The surface of NifZ covered by this antibody Fv was a stretch of β-strands flanked by loops, mixing hydrophobic and aromatic side chains with polar groups and exposed backbone. The target came from Magnetospirillum gryphiswaldense. All structures and binding effects described here, however plausible, were computed rather than measured.

Target sequence: MVEAEASELYGPPAFEPGEKVHSIREIRNDGTYPGLAMGEFLIHRGDVGYVKSVGTYLNRFYVYAIDFVDRGMLVGMRTHEIESLEQPQ

Starting Fv: VH: QVQLQQSGAELVRPGTSVKISCKASGYTFTNHFMGWVKQRPGHGLEWIGDIDPEDGETNYNEKFKGKATLTADTSSSTAYMQLSSLTSEDSAVYFCATDPLLHNYWGQGTTLTVSS VL: DIQMTQSSSSFSVSLGDRTTITCKASEDISYFLAWFQQKPGNAPRLLISGTSLLLTGVPSRFSGSGSGKDYTLSITSLQTEDVATYYCQQDLSLPLTFGGGTKLEIK

Predicted structure:
């Protein structure tokens, strides 16, 4: 599911590498995360992670590679799926 | 797990068309774009375009507009690429690939040979 | 279109050596750079995204670095299974573009 038409790429990424974040969504494996069953939860709301890198998905939106340290998982997250745990600037 | 199974090798004559299939399994087909890549010796890898299987929206590399047509059939979880007006320059290996947010899965490739 | 240039098309290296492969973009691509490995008869395999992020299952002897227009893939302690062609790719803008590839051979 893609949020069409909102071009967040006109501005800078909302999060930077090294930033501490947490998930605000429950994320299930749709089959594409290796080593886990389809439909199994990957990420629960409140899970804490750190931004490892920022990329784009086919020049449509930013994708954040989040290291969810307590789960030992690296998961791609969209801007609206995470929030910063560092003080707002 | 995730598998992208492409149709077999094709040997065709110039001026004809061919349709290459890419059958996806092991993941939710409509959640991720399907991309197509051309590989020829000496030309490396070229991105052809991609399609959103959910609504059929496509993006094409300008070089391949008019040459390639991408479609998807959600009922069979299969993406297709049709190549038209074939010439020897279209002889290549063609890959489908999906890029589901940090994980990258590729089909095995389909060899197309265009020969008089 | 953003052109990606890999200046070396091939070279031979010894087992156990450190090897670097370079990639230059025609414009600033702001770290939106990936590296792929392709062995003969196989599809490409994504190794690194976002310049330096190693994907799960990629050996730690691989690393990526760079900024602006200039990017590097490094392989320390080269192994026989690292014999392959390596491609860079930018994903900052459409069309997505690849470098021409760099083939690594042993000896």
């Amino acid at each position: 599911m893609v949020e069409a038409e909102a071009s967040e790429l006109y501005g800078p990424p909302a999060f930077e590498p090294g930033e501490k974040v947490h998930s605000i969504r429950e994320i299930r494996n749709d089959g594409t995360y290796p080593g886990l069953a389809m439909g199994e939860f990957l990420i629960h709301r409140g899970d804490v992670g750190y931004v490892k890198s920022v990329g784009t998905y086919l020049n449509r939106f930013y994708v954040y590679a989040i290291d969810f340290v307590d789960r030992g998982m690296l998961v791609g997250m969209r801007t609206h799926e995470i929030e910063s745990l560092e003080q707002p600037q | 797990q995730v598998q992208l199974q492409q149709s077999g090798a094709e040997l065709v004559r110039p001026g004809t068309s061919v349709k290459i299939s890419c059958k996806a399994s092991g993941y939710t087909f409509t959640n991720h774009f399907m991309g197509w890549v051309k590989q020829r010796p000496g030309h490396g890898l070229e991105w052809i375009g991609d399609i959103d299987p959910e609504d059929g929206e496509t993006n094409y590399n300008e070089k391949f507009k008019g040459k390639a047509t991408l479609t998807a059939d959600t009922s069979s979880s299969t993406a297709y690429m049709q190549l038209s007006s074939l010439t020897s320059e279209d002889s290549a290996v063609y890959f489908c690939a999906t890029d589901p947010l940090l994980h990258n899965y590729w089909g095995q490739g389909t060899t197309l040979t265009v020969s008089s | 279109d953003i052109q990606m240039t890999q200046s070396s098309s091939s070279f031979s290296v010894s087992l156990g050596d450190r090897t670097t492969i370079t990639c230059k973009a025609s414009e600033d691509i702001s770290y939106f750079l990936a590296w792929f490995q392709q062995k003969p008869g196989n599809a490409p395999r994504l190794l690194i995204s976002g310049t330096s992020l190693l994907l799960t299952g990629v050996p730690s002897r691989f690393s990526g670095s760079g900024s602006g227009k200039d990017y590097t893939l490094s392989i320390t302690s080269l192994q026989t299974e690292d014999v392959a062609t390596y491609y860079c790719q930018q994903d900052l803008s459409l069309p997505l573009t690849f470098g021409g590839g760099t083939k690594l051979e042993i000896k």

Numbering ran sequentially along each chain, not by an antibody scheme, and residues without a heavy-chain or light-chain label belong to the target. At the start, heavy-chain CDR-H1 and CDR-H3 met the target's D30–P34 loop, and CDR-H3 also lay across the strands. Both chains approached the segment from T56 to R60. Each mutant was built on, and compared with, the best design so far, called the incumbent.

Heavy-chain P100→K, applied to the starting Fv, yielded a binder predicted to be about equivalent. The proline, in CDR-H3, had rested against T32, whereas the lysine found no lasting partner, and heavy-chain T28 also stopped leaning on D30. The proline's contact therefore seemed to be worth little. The starting design remained the incumbent.

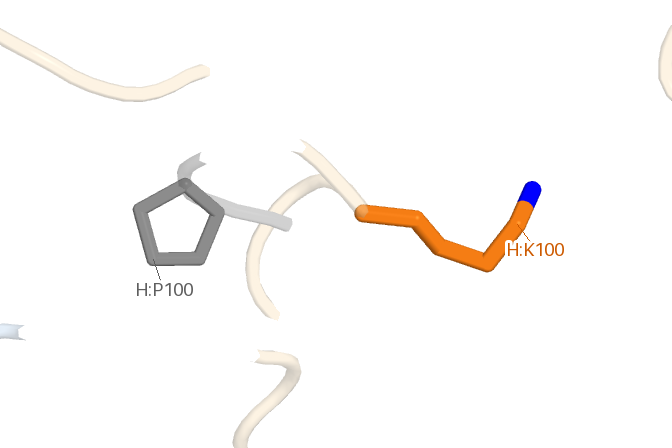
Heavy-chain P100→K, with the old binder laid onto the new pose, the old side chain gray and the new one orange; target residues, blue in close-ups, were too distant to be drawn here. Only one of the repeated predictions is pictured each time, with dashes for its possible hydrogen bonds; the discussion ignores those that don't recur across predictions.

For heavy-chain L101→Y, the predicted call was enhanced binding. Leucine at this CDR-H3 position had touched Y57 and V63 on the strands. Tyrosine kept both and reached F61, G76 and R78 as well. A broad aromatic ring can lie against other rings, a glycine backbone or the flat end of an arginine, so it probably covered this patch more fully. The gain came despite losses elsewhere, including the salt bridge from heavy-chain E57 to R60. The swap was carried forward.

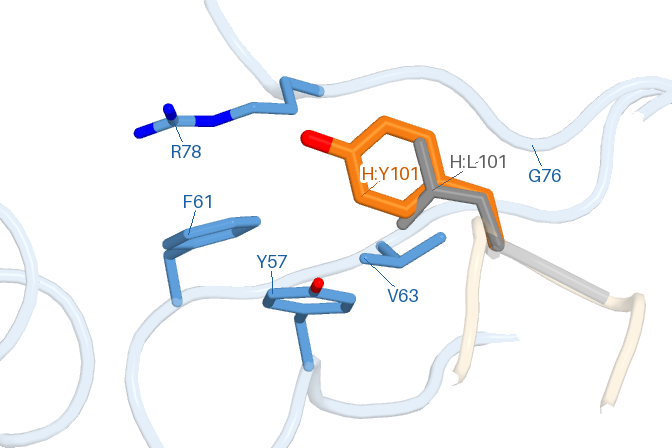
Heavy-chain L101→Y, with target Y57, F61, V63, G76 and R78.

According to the model, heavy-chain H32→D likely diminished binding. The CDR-H1 histidine had hydrogen-bonded to D30, but the aspartate only grazed Y57. Heavy-chain V2 and P100 lost their hold on T32, and heavy-chain Y101 traded Y57 for S53, G55 and A65. Replacing a hydrogen-bond donor with a negative charge near D30 plausibly unsettled this side of the interface. The histidine stayed.

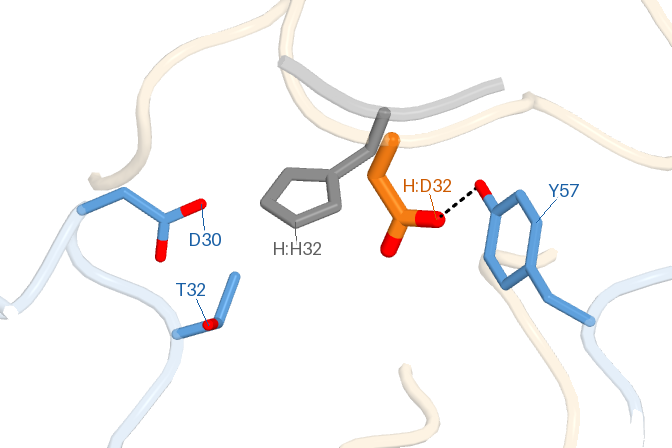
Heavy-chain H32→D, with target D30, T32 and Y57.

Computed affinity following heavy-chain N59→D/Y101→H decreased relative to the incumbent. In CDR-H2, the new aspartate turned a glancing contact with R60 into a salt bridge. In CDR-H3, the histidine lay against T56 and hydrogen-bonded to its backbone, but left the whole patch that tyrosine had covered. The lost packing probably outweighed the new polar bonds, although neither swap was tested alone. Both were dropped.

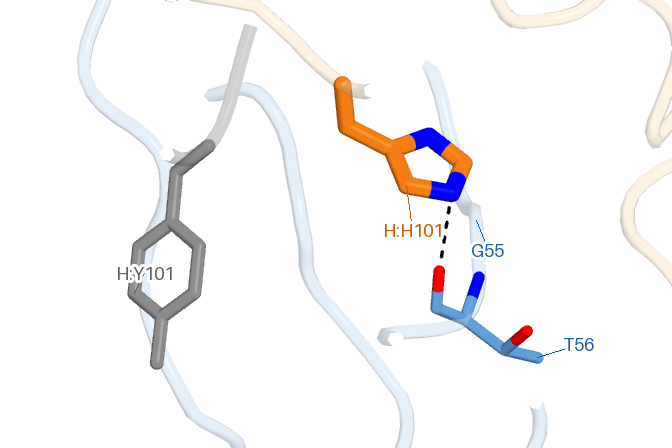
Heavy-chain Y101→H, with target G55 and T56 and the old binder laid onto the new pose.

Carrying heavy-chain Y27→H, the binder formed a modelled interaction that roughly matched the incumbent's. This CDR-H1 side chain lay against G31 and T32 both before and after the swap. A smaller ring apparently served as well on this part of the loop, and the tyrosine hydroxyl seemed dispensable. With nothing gained, the incumbent was unchanged.

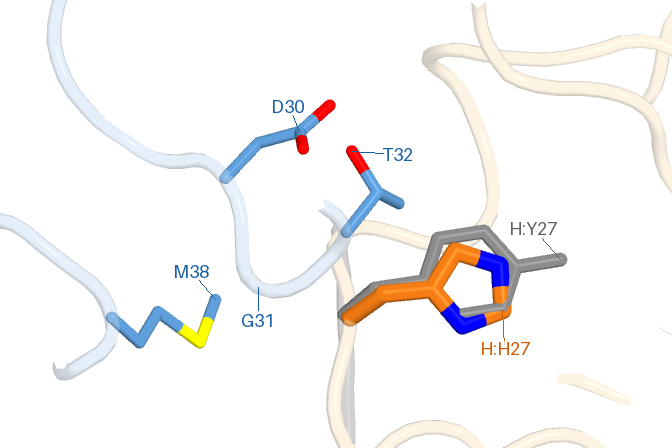
Heavy-chain Y27→H, with target D30, G31, T32 and M38.

The predicted outcome of heavy-chain Y27→N was a less stable complex. Where tyrosine had sat against G31 and T32, asparagine merely brushed those residues, D30 and M38. CDR-H3 contacts shifted too, with heavy-chain Y101 giving up Y57 and F61 for S53 and G55. Since histidine had been tolerated, the position appeared to need a flat aromatic face, which a short amide could not supply. The mutant was set aside.

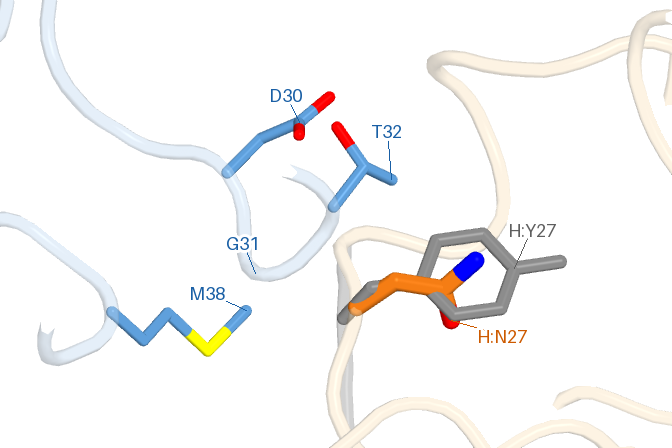
Heavy-chain Y27→N, with target D30, G31, T32 and M38.

Light-chain D91→H yielded what was predicted to be a looser binder. The CDR-L3 aspartate had hydrogen-bonded to T56 through both its backbone and its side chain, and histidine kept only the backbone bond. Several heavy-chain contacts also rearranged, including the loss of that between heavy-chain Y101 and F61. The bulkier ring probably could not place an acceptor where the threonine needed one. Aspartate was retained.

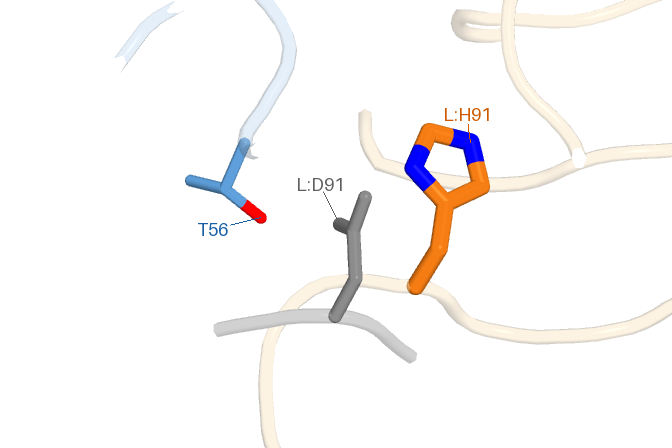
Light-chain D91→H, with target T56.

For heavy-chain G26→T/F33→Y, the predicted call was essentially no change in binding. Both swaps lay in CDR-H1. The threonine, like the glycine before it, stayed at the fringe of the interface. The tyrosine preserved phenylalanine's backbone hydrogen bond to Y57 and its packing against Y57, L58 and R60, and added a hydrogen bond to R60. That bond brought no evident benefit to the pair, perhaps because both partners had to give up water to form it. Neither swap was kept.

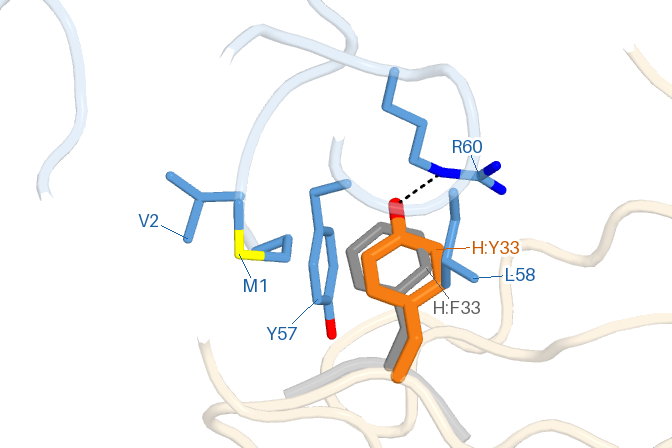
Heavy-chain F33→Y, with target M1, V2, Y57, L58 and R60.

From what the model said, heavy-chain P100→S likely enhanced binding. Serine still rested on T32, as proline had, and now hydrogen-bonded to it as well. Next door, heavy-chain D99 gained packing and a backbone hydrogen bond with Y57. Simply removing proline seemed an insufficient explanation, because lysine had done that without benefit, albeit in an earlier incumbent. A small side chain able to pair with the threonine was the likelier reason. This mutant became the incumbent.

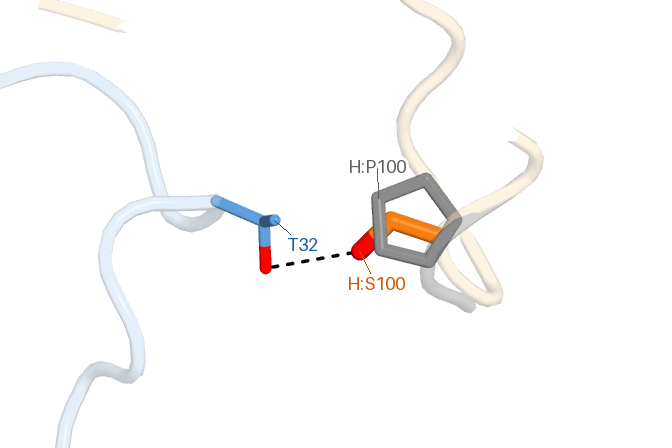
Heavy-chain P100→S, with target T32.

Following light-chain L92→K/L94→H, predicted affinity increased over the incumbent's. In CDR-L3, light-chain L92 had scarcely reached N59, while light-chain L94 had leaned on it. Both replacements made backbone hydrogen bonds to N59. In addition, light-chain D91 gained hydrogen bonding to T56, and light-chain F32 picked up V54. Because the bonds to N59 came from the main chain, the benefit may have reflected a better seating of the loop more than the particular side chains. The swaps went forward together, their separate shares unknown.

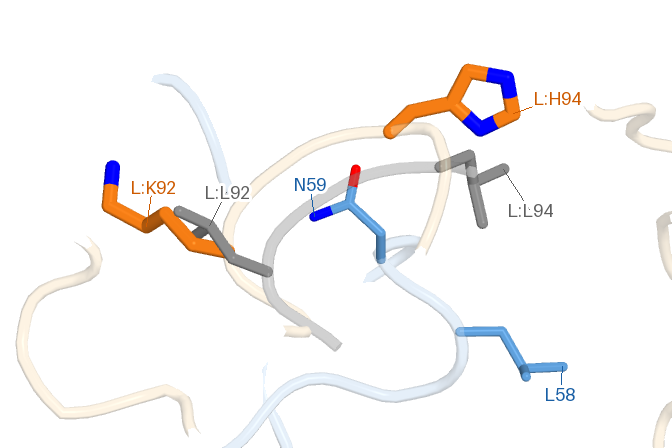
Light-chain L92→K/L94→H, with target L58 and N59.

Carrying heavy-chain H103→W/light-chain F32→N, the binder formed an interaction computed to be far weaker than the incumbent's. The CDR-H3 tryptophan lay against Y33 and P34 just as histidine had. In CDR-L1, however, phenylalanine had covered V54, G55, T56 and Y62, and asparagine only skimmed G55 and T56. Light-chain D91 also lost its bond to the T56 backbone. The contacts pointed to the missing phenyl ring as the main cost, though a penalty from the larger tryptophan could not be excluded. The pair was discarded.

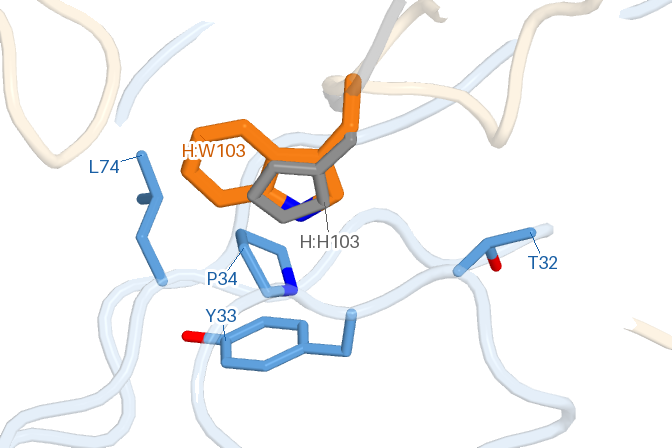
Heavy-chain H103→W, with target T32, Y33, P34 and L74.

The modelled outcome of heavy-chain Y101→L was a destabilized complex. This swap restored the starting residue, which touched Y57, V63 and G76 but fell short of F61 and R78. The preference for tyrosine had now appeared in both directions and in different backgrounds, strengthening the inference that its reach across the patch mattered. Tyrosine stayed.

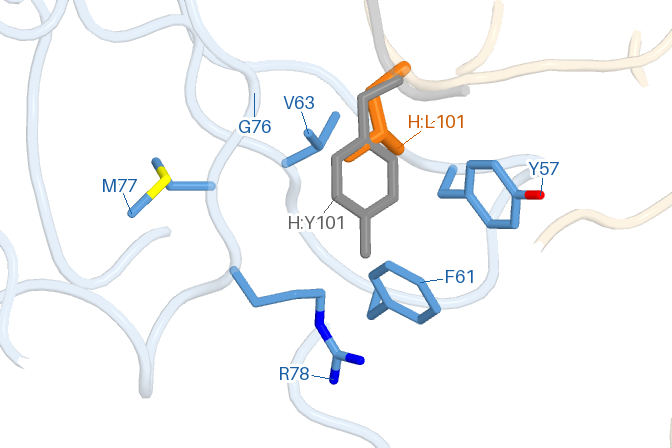
Heavy-chain Y101→L, with target Y57, F61, V63, G76, M77 and R78.

Heavy-chain F33→M/D50→V, applied to the incumbent, yielded a binder predicted to be far looser. Methionine kept the same partners as phenylalanine, namely Y57, L58 and R60. Valine, in CDR-H2, still touched L58 but could not make the aspartate's salt bridge to R60. Light-chain D91 also lost hydrogen bonds to T56 and N59. Leaving the arginine without its countercharge was a plausible cause, but a flexible methionine might also have packed less well than a ring, and the mutant did not separate these effects. Neither swap survived.

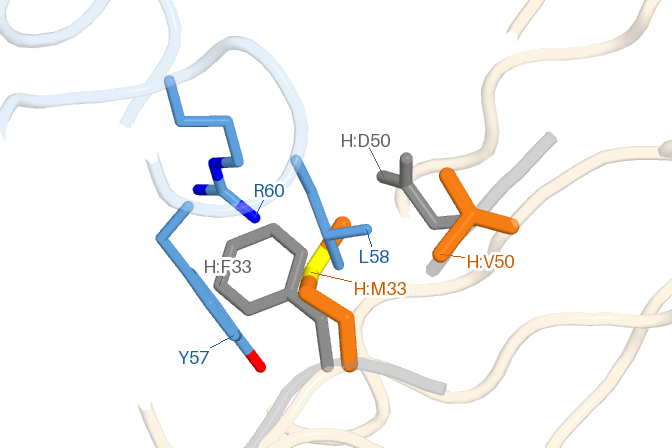
Heavy-chain F33→M/D50→V, with target Y57, L58 and R60.

For light-chain D91→N/S93→G, the predicted call was binding about level with the incumbent's. Asparagine reproduced the aspartate's hydrogen bonds to T56 and N59, and glycine, like serine, hardly met N59. Taken with the earlier histidine mutant, this suggested that light-chain position 91 depended on a compact hydrogen-bonding side chain more than on negative charge. The incumbent stood.

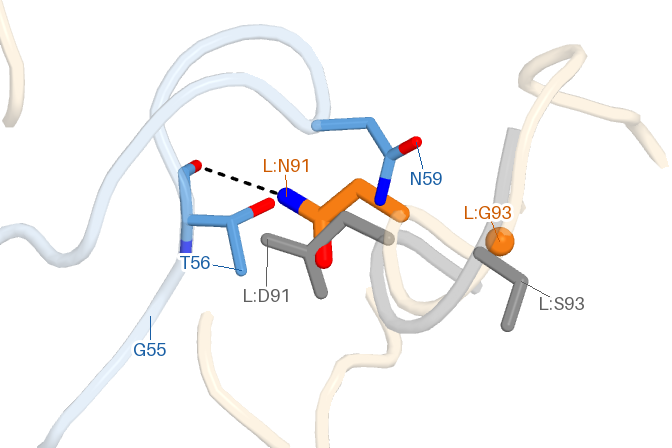
Light-chain D91→N/S93→G, with target G55, T56 and N59.

By the model's account, heavy-chain D99→I/light-chain L53→M likely enhanced binding. In CDR-H3, isoleucine kept the packing and backbone hydrogen bond with Y57, while offering that ring a nonpolar neighbor. In CDR-L2, leucine had touched K52, S53 and L74, whereas methionine stretched over S53, V54, G55, V63 and A65. New hydrogen bonds ran from heavy-chain H103 to the T32 backbone and from light-chain S49 to the T56 backbone. Light-chain F32 exchanged V54 and G55 for L9, and heavy-chain D50 lost its packing against L58. A better nonpolar fit to the strands was a reasonable explanation, though neither swap could be credited alone. Both were adopted.

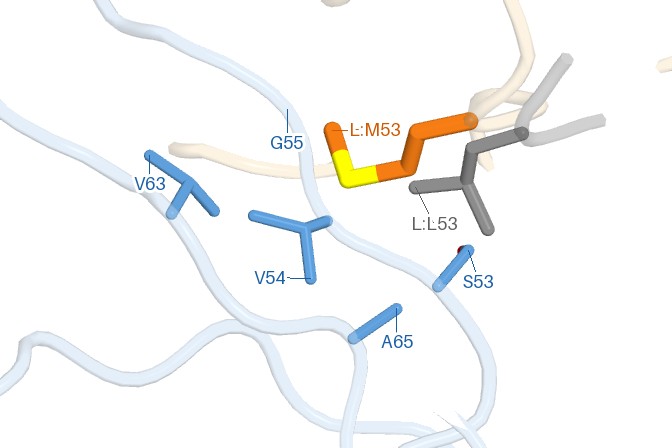
Light-chain L53→M, with target S53, V54, G55, V63 and A65 and the old binder laid onto the new pose.

That mutant was the best design overall, combining heavy-chain D99→I/P100→S/L101→Y with light-chain L53→M/L92→K/L94→H. It was predicted to bind far better than the starting Fv, and its interface was modelled with confidence.

Final Fv: VH: QVQLQQSGAELVRPGTSVKISCKASGYTFTNHFMGWVKQRPGHGLEWIGDIDPEDGETNYNEKFKGKATLTADTSSSTAYMQLSSLTSEDSAVYFCATISYLHNYWGQGTTLTVSS VL: DIQMTQSSSSFSVSLGDRTTITCKASEDISYFLAWFQQKPGNAPRLLISGTSMLLTGVPSRFSGSGSGKDYTLSITSLQTEDVATYYCQQDKSHPLTFGGGTKLEIK

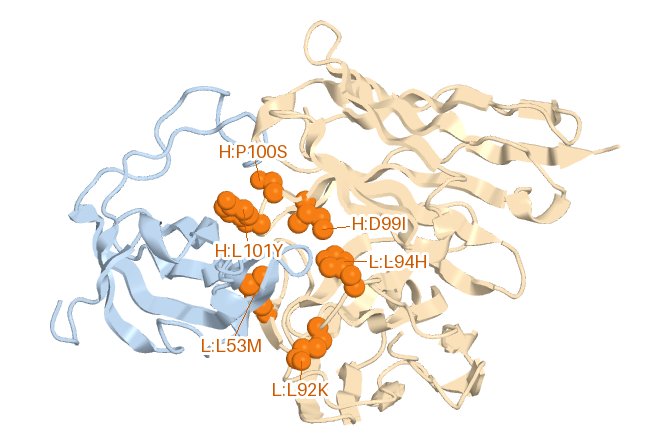
The whole final complex, with the target pale blue, the binder pale orange and the side chains that differ from the start as orange spheres.

On the strands of NifZ, the predictions favored broad aromatic and nonpolar cover. The clearest case was tyrosine at heavy-chain 101, spanning Y57, F61, V63, G76 and R78, beside the untested heavy-chain L102. Isoleucine at heavy-chain 99 and methionine at light-chain 53 were favored as a pair. Rings at light-chain 32 and heavy-chain 33 looked worth keeping, although that evidence also came from double mutants.

At the flanking loops, the predictions favored well-placed polar partners. The D30–P34 loop was best served by a histidine at heavy-chain 32 for D30 and a serine at heavy-chain 100 for T32, together with a ring at heavy-chain 27. The T56–R60 segment suited aspartate or asparagine at light-chain 91, a CDR-L3 able to hydrogen-bond to N59, as with light-chain K92 and H94, and probably an acid at heavy-chain 50 for R60. The predictions argued against placing a negative charge near D30, replacing well-packed rings with short polar side chains, and giving up broad packing in exchange for an extra salt bridge or hydrogen bond.